Mutating a nanobody against a carrier domain-containing protein

The target is a carrier domain-containing protein: MSQEINKHVARAIVELAIFLEFSGDDALNPDAAMQGLEQLASTLQIMDLESKSSLCSQFKSIAIEYSDEQAEFVESLGEALGLIEE

The starting nanobody, numbered sequentially along its chain, is: QVQLQESGGGLVQPGGSLRLSCAASGFNSRYYVMSWVRQAPGEGREWVSAIAFFRDGAYYADSVKGRFTIARDNVKNTLYLLMDSLKSDDTAVYYCARAGAVTIELDGLDIWGQGTQVTVSS

Modelled complex:
């Protein structure tokens, strides 16, 4: 049975992370944005290894839909959120 | 092997400046919260500064704000602490550390360097 994270959930996480990271300081308080990203990371880190791996793989796939610094951000999001096991 | 190596410590006069470096190996430090922590003789560890991947956030303890600057060179995988207007109270061993989570808290730091001595005396 597939244990793949639902692609729309993965995309929702990506879109929200982009909003939190790339919103201008006048539109979103930077400390609040950082706090949101920290909380997102903390919650996702609770997932089991298989779910973390699925989500990281989907982030890389979704990254091709973006360009420039947004694509780079999405591609690296699994590591940046602490979802890569060492 | 994940490692952090500090350098750049030394003896400096009050009012002087110093640049500390922390070379990271075995991981890409760009994606982590990286911190400087110091420990004076007979004292506990004191968090000094941190730099985050997200929002390019840079954070400072009140005791160093305006005098110290944290920076990261992603090409060299190296963290810096630029210290200006040094005081005798800044005398300590300075450690570079990596957070295991997206946090600037001391208890969240999982990889530490060996430290570099900074001595500020006349």
């Amino acid at each position: 049975m597939s244990q793949e994270i639902n692609k729309h959930v993965a995309r929702a996480i990506v879109e929200l992370a982009i909003f939190l990271e790339f919103s201008g300081d006048d539109a979103l308080n930077p400390d609040a944005a950082m706090q949101g990203l920290e909380q997102l990371a903390s919650t996702l880190q609770i997932m089991d290894l298989e779910s973390k791996s699925s989500l990281c793989s989907q982030f890389k796939s979704i990254a091709i839909e973006y360009s420039d610094e947004q694509a780079e951000f999405v591609e690296s999001l699994g590591e940046a959120l602490g979802l890569i096991e060492e | 092997q994940v490692q952090l190596q500090e350098s750049g410590g030394g003896l400096v006069q009050p009012g002087g400046s110093l640049r500390l470096s922390c070379a990271a190996s075995g991981f890409n430090s760009r994606y982590y919260v990286m911190s400087w922590v110091r420990q004076a003789p007979g004292e506990g560890r004191e968090w000094v500064s941190a730099i985050a991947f997200f929002r390019d956030g840079a954070y400072y303890a009140d005791s160093v704000k305006g005098r110290f600057t944290i920076a990261r060179d992603n090409v060299k995988n190296t963290l810096y602490l630029l210290m200006d207007s040094l005081k005798s109270d800044d005398t300590a061993v300075y450690y570079c550390a990596r957070a295991g989570a997206v946090t600037i808290e001391l208890d969240g730091l999982d990889i530490w360097g060996q430290g570099t001595q900074v001595t500020v005396s006349s």

All structures and binding effects here are computed predictions that only experiments could confirm.

The first variant combines Y31H, G57T and E105R. The modelled interface is about as good as before, so the starting design remains the baseline. In the binder's CDR1 loop, Y31 lies against target S76, E79 and A80. The smaller histidine gives up A80 but hydrogen-bonds to target E72 and E79. Binder T57 only grazes target P30, and position 105 makes no lasting contact with either side chain. Gains and losses may simply cancel.

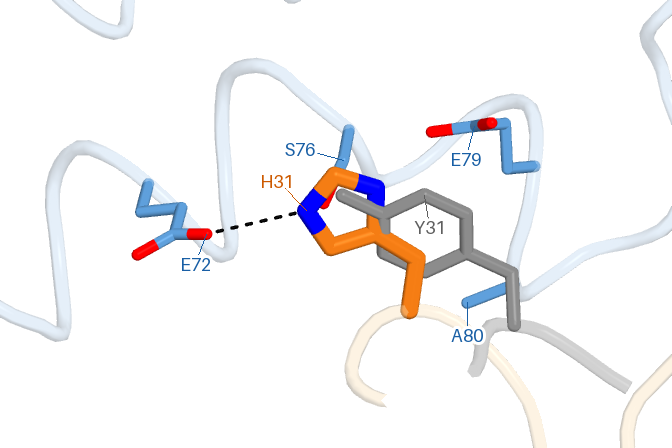
Y31H near target E72, S76, E79 and A80, with the old side chain in gray, the new one in orange and target residues in blue. Dashes in these pictures mark polar contacts in a single prediction; the text goes by what most predictions agree on, which may be fewer bonds.

Next, Y31H is joined by N28T and A52G, a combination computed to be unfavorable. In the baseline, binder A52 rests on target M34, while N28 hardly reaches target E79. Glycine would remove a small hydrophobic contact and could loosen CDR2, but the variant has no reliable pose in which to check that idea.

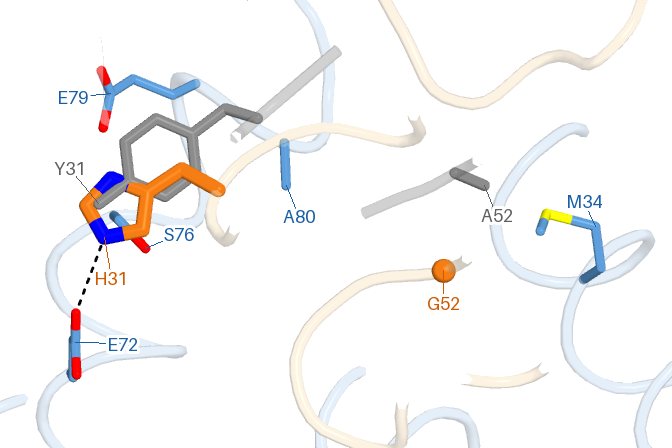
Y31H and A52G, shown with target M34, E72, S76, E79 and A80.

With R30K, R55V and T103H, the modelled interface deteriorates sharply. In the baseline, binder R55 hydrogen-bonds to the backbone of target L20, E21 and S23 and forms a salt bridge with target D25. Valine's short, nonpolar side chain can do neither. That is a plausible cause, although the variant cannot be placed with confidence and also replaces R30, the salt-bridge partner of target E72.

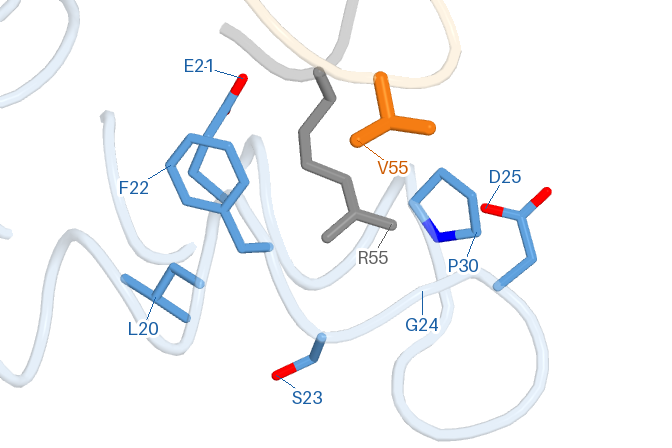
R55V beside the target stretch from L20 to D25, with target P30.

The combination of Y31H, F53L and E105R is computed to be favorable and becomes the baseline. Binder H31 again hydrogen-bonds to target E72 and E79. Where F53 lay against target F73 and A80, L53 touches target E21 and A80. The backbones of binder L53 and F54 now hydrogen-bond to E21, and binder R30 gains a salt bridge with target E69. R105 in CDR3 only brushes target E38. The smaller leucine may let CDR2 settle closer to E21, but the similar first variant also carried G57T, so the comparison does not isolate F53L.

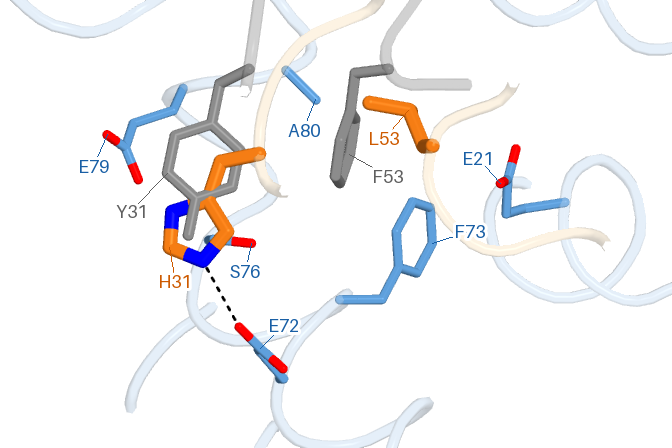
Y31H and F53L among target E21, E72, F73, S76, E79 and A80.

On this new baseline, Y32V, R55H and R98K make the modelled interface deteriorate. Each mutation costs a polar interaction. Binder V32 still touches target E79 but lacks tyrosine's hydrogen bond, and K98 does not keep the salt bridge to target E86. H55 retains a backbone hydrogen bond to target E21 while losing arginine's links to target L20, S23 and D25. A salt bridge gained between binder R30 and target E72 apparently cannot compensate.

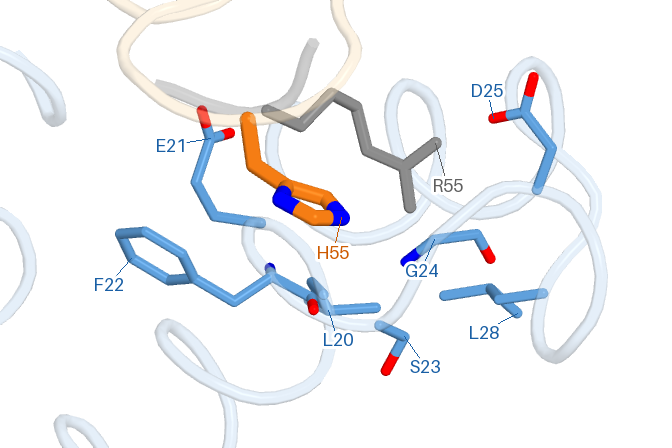
R55H with target residues L20 through D25 and L28.

A variant carrying H31M, Y59D and D110Y is computed to be strongly unfavorable, and its pose is uncertain. Methionine cannot reproduce histidine's hydrogen bonds to target E72 and E79. In the baseline, binder Y59 covers target P30 and M34 and hydrogen-bonds to the P30 backbone, so a short, charged aspartate is probably a poor match for that nonpolar patch. Binder D110 has no stable contact to lose.

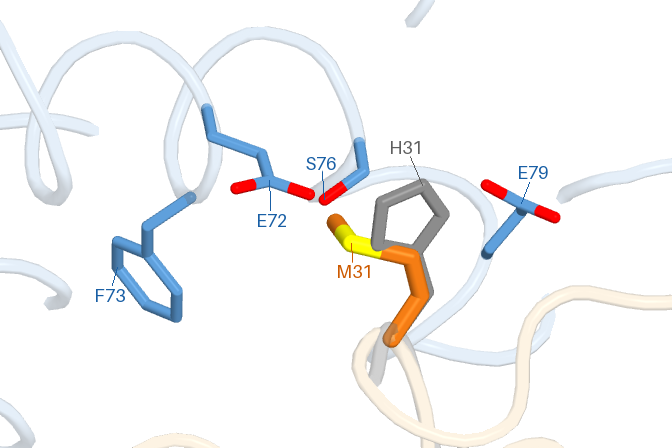
H31M laid onto the baseline pose, near target E72, F73, S76 and E79.

When D56N, Y59L and T103I are made together, the modelled interface deteriorates greatly, leaving no dependable pose. Leucine stays hydrophobic but lacks the hydroxyl that tyrosine can offer the backbone of target P30. Isoleucine likewise removes the hydroxyl of T103, a residue that hydrogen-bonds to target E38. These losses seem likelier causes than the change at D56, which only skims target D25.

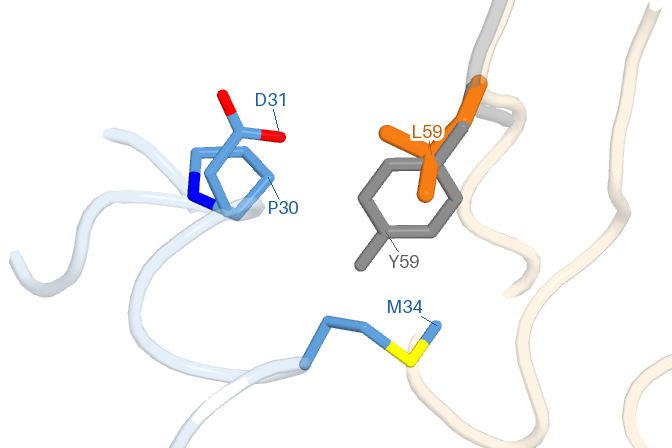
Y59L superimposed on the baseline pose, with target P30, D31 and M34.

Three adjacent CDR2 mutations, L53Y, F54Y and R55H, are together computed to be highly unfavorable. In the baseline, each position hydrogen-bonds through its backbone to target E21, and none does afterward. The tyrosines both touch target F73, but Y54 loses phenylalanine's contacts with target E69 and E72, and H55 scarcely reaches target E21 and S23. Aromatic packing seems unable to replace the loop's polar anchoring.

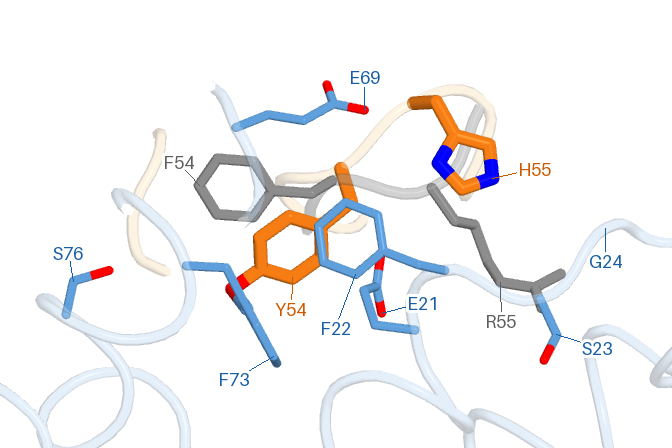
F54Y and R55H facing target E21, F22, S23, E69 and F73.

R30A, R55H and R105G cause the modelled interface to deteriorate severely. All three remove an arginine from a binder facing an acidic surface, including the salt-bridge partners of target E69 and D25. Weaker charge complementarity is a reasonable inference, though no trustworthy pose emerges.

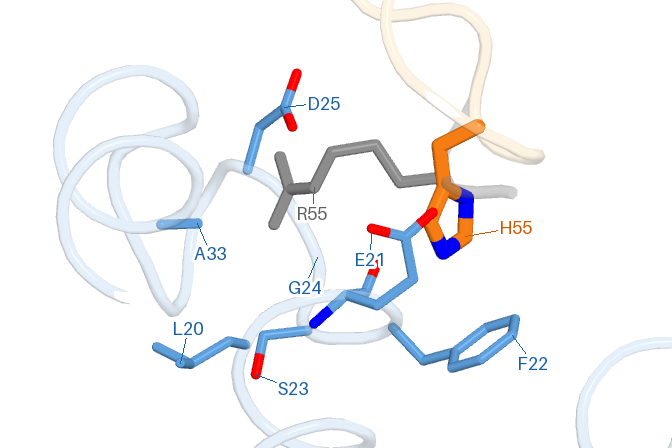
R55H alongside target L20 through D25 and A33.

The next variant, with S29F, H31Y and R105E, is computed to be very unfavorable and finds no clear placement. It restores the starting residues at 31 and 105, removing the histidine that bonds to target E72 and E79 and returning a negative charge near target E38. Either could hurt, as could the added bulk at binder position 29, which has no persistent target contact in the baseline.

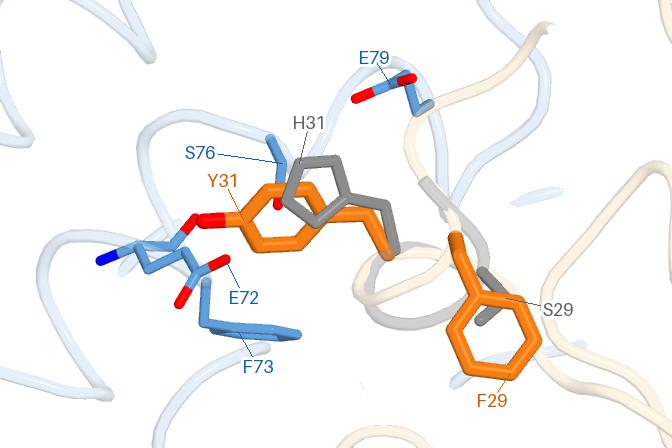
H31Y and S29F overlaid on the baseline pose, with target E72, F73, S76 and E79.

After H31N, F54V and A101L, the modelled interface deteriorates markedly. The baseline's F54 spreads across target E21, F22, E69, E72 and F73, a surface that valine is probably too small to cover. Asparagine may miss histidine's hydrogen-bond geometry, and leucine may crowd the spot where A101 meets target L81. With the pose unresolved, these remain possibilities.

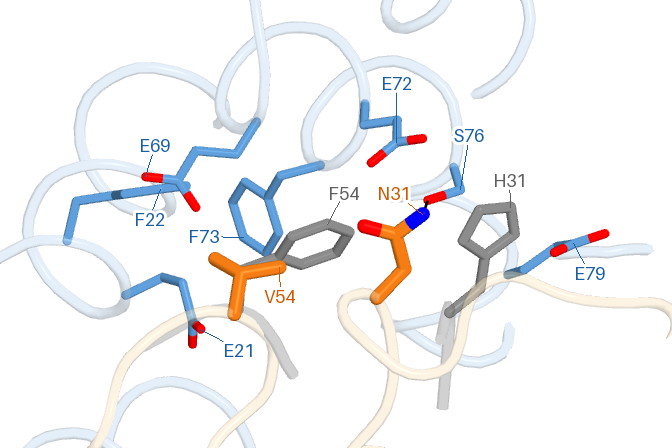
F54V and H31N with target E21, F22, E69, E72, F73 and E79.

Combining H31Q, R55W and R105H is computed to be strongly unfavorable, with no convincing bound arrangement. Tryptophan is large, but it lacks arginine's charge and flexible reach toward target D25 and the nearby backbone. Glutamine at 31 may also fit the target's glutamates less well than histidine does.

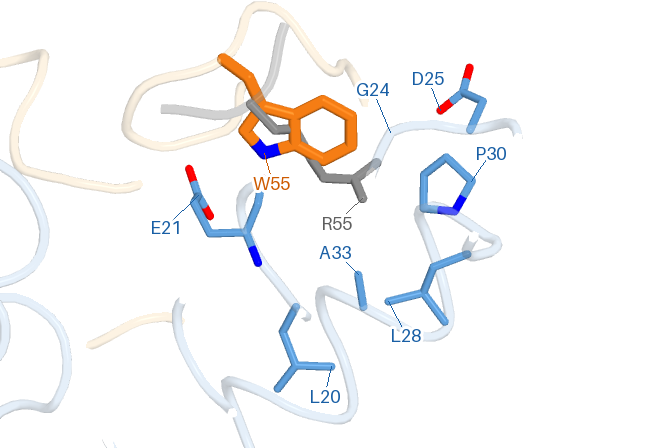
R55W amid target L20, E21, D25, L28, P30 and A33.

With R30G, D56S and I104L, the modelled interface deteriorates. Glycine eliminates the salt bridge to target E69, and binder F54 loses contact with that residue too. S56 gives up a marginal contact with target D25, whereas L104 keeps isoleucine's packing against target M34 and its backbone hydrogen bond to target E38. The contacts therefore suggest position 30 as the main cost.

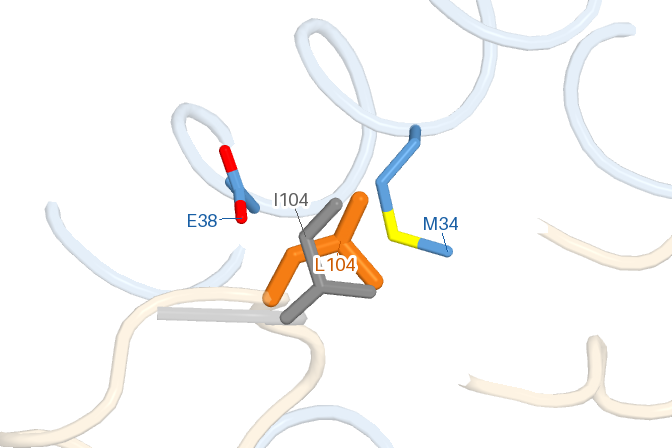
I104L next to target M34 and E38.

H31Y, A58S and R105E together are computed to be highly unfavorable, and the pose is again unreliable. Binder A58 has no consistent target contact in the baseline. The same two reversions have now fared badly with different companions, which suggests that this baseline depends on H31, R105 or both.

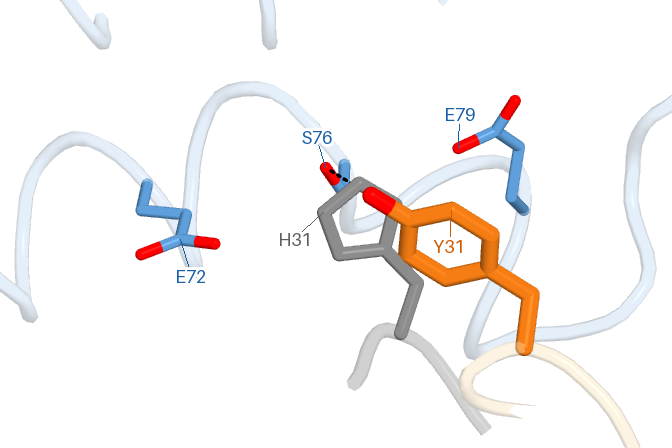
H31Y beside target E72, S76 and E79.

Introducing N28T, Y32H and G57T improves the modelled interface, and all three join the baseline. Threonine gives position 57 a side chain that rests against target P30. H32 stays against target E79 without tyrosine's hydrogen bond, and T28 loses a faint contact with target E72. Elsewhere, binder R55 gains contact with target F22 and V102 with target E38, while L53 loses its backbone bond to target E21. The added packing may explain the gain, but G57T and N28T both appeared in earlier variants that brought none, so context probably matters.

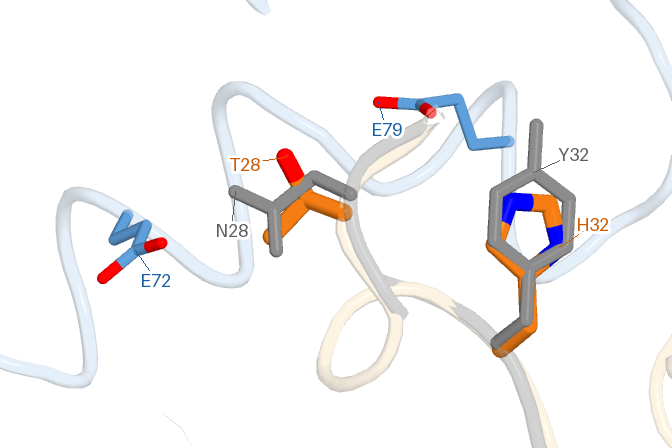
Y32H and N28T, shown with target E72 and E79.

The set R55K, A101G and V102Q is computed to be very unfavorable. Lysine keeps the salt bridge to target D25 and the bond to the S23 backbone, but loses arginine's bond to the target E21 backbone and its packing on E21 and F22. In CDR3, G101 has only glancing contacts where alanine sat against target L81. Q102 still reaches target A80, though no longer backbone to backbone, and binder I104 loses its hydrogen bond to target E38. Small losses in both loops may add up.

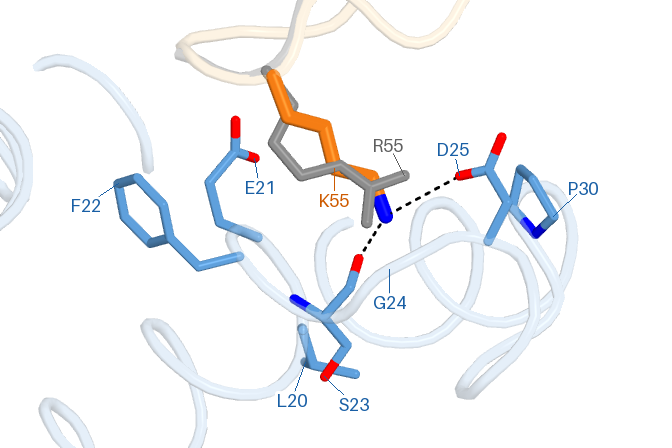
R55K by target L20 through D25 and P30.

With S29L, A58P and I104L, the modelled interface improves, making this variant the baseline. L104 lies against target M34, whereas I104 made a backbone hydrogen bond to target E38. In CDR2, binder L53 gains contact with target F73, F54 with target E21, and R55 bonds to the backbone of target L20. Positions 29 and 58 have no lasting target contact before or after, so direct contacts do not explain their role. They might influence loop shape, with proline stiffening CDR2.

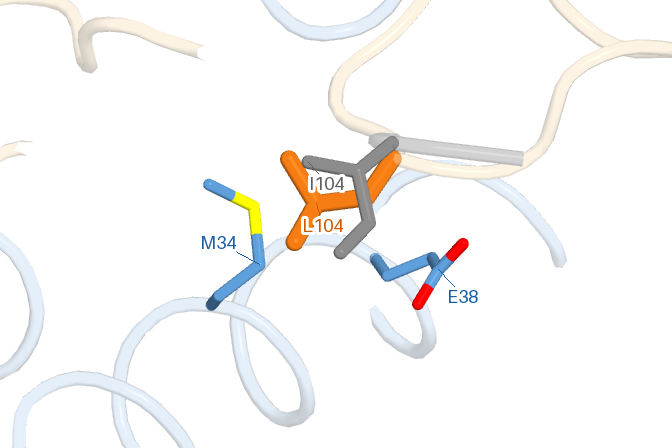
I104L in relation to target M34 and E38.

That variant is the best overall, with a confidently modelled interface that is greatly improved over the start. It carries N28T, S29L, Y31H, Y32H, F53L, G57T, A58P, I104L and E105R.

Its sequence is: QVQLQESGGGLVQPGGSLRLSCAASGFTLRHHVMSWVRQAPGEGREWVSAIALFRDTPYYADSVKGRFTIARDNVKNTLYLLMDSLKSDDTAVYYCARAGAVTLRLDGLDIWGQGTQVTVSS

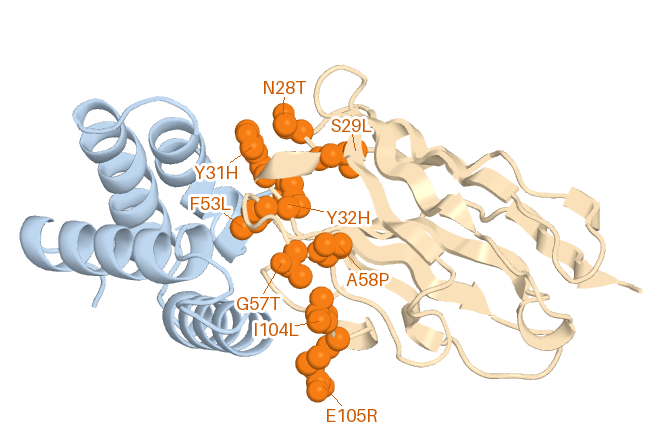
The whole final complex, with the target in pale blue, the binder in pale orange and side chains that differ from the start as orange spheres.

For this target, the predictions favor a binder that meets acidic residues with positive charges and hydrogen-bond donors while covering the nonpolar patches between them. In CDR2, that means arginine at 55 for target D25 and the neighboring backbone, phenylalanine at 54 against target F22 and F73, and leucine beside it at 53. Threonine at 57 and tyrosine at 59 combine packing on target P30 with hydrogen bonding. In CDR1, the preferred arrangement has arginine at 30 for target E69, histidine at 31 for target E72 and E79, and a polar ring at 32. CDR3 supplies small to medium hydrophobic residues at 101, 102 and 104 for target L81, L37 and M34, plus threonine at 103 for target E38.

The predictions disfavor removing the interface arginines, shrinking F54, or stripping hydrogen-bonding groups from 59 and 103. Every variant that replaces R55 is computed to be unfavorable, even with lysine, as is every one that replaces H31 once it is in place. Because the mutations always come in groups, these preferences are best supported where the same pattern recurs with different partners.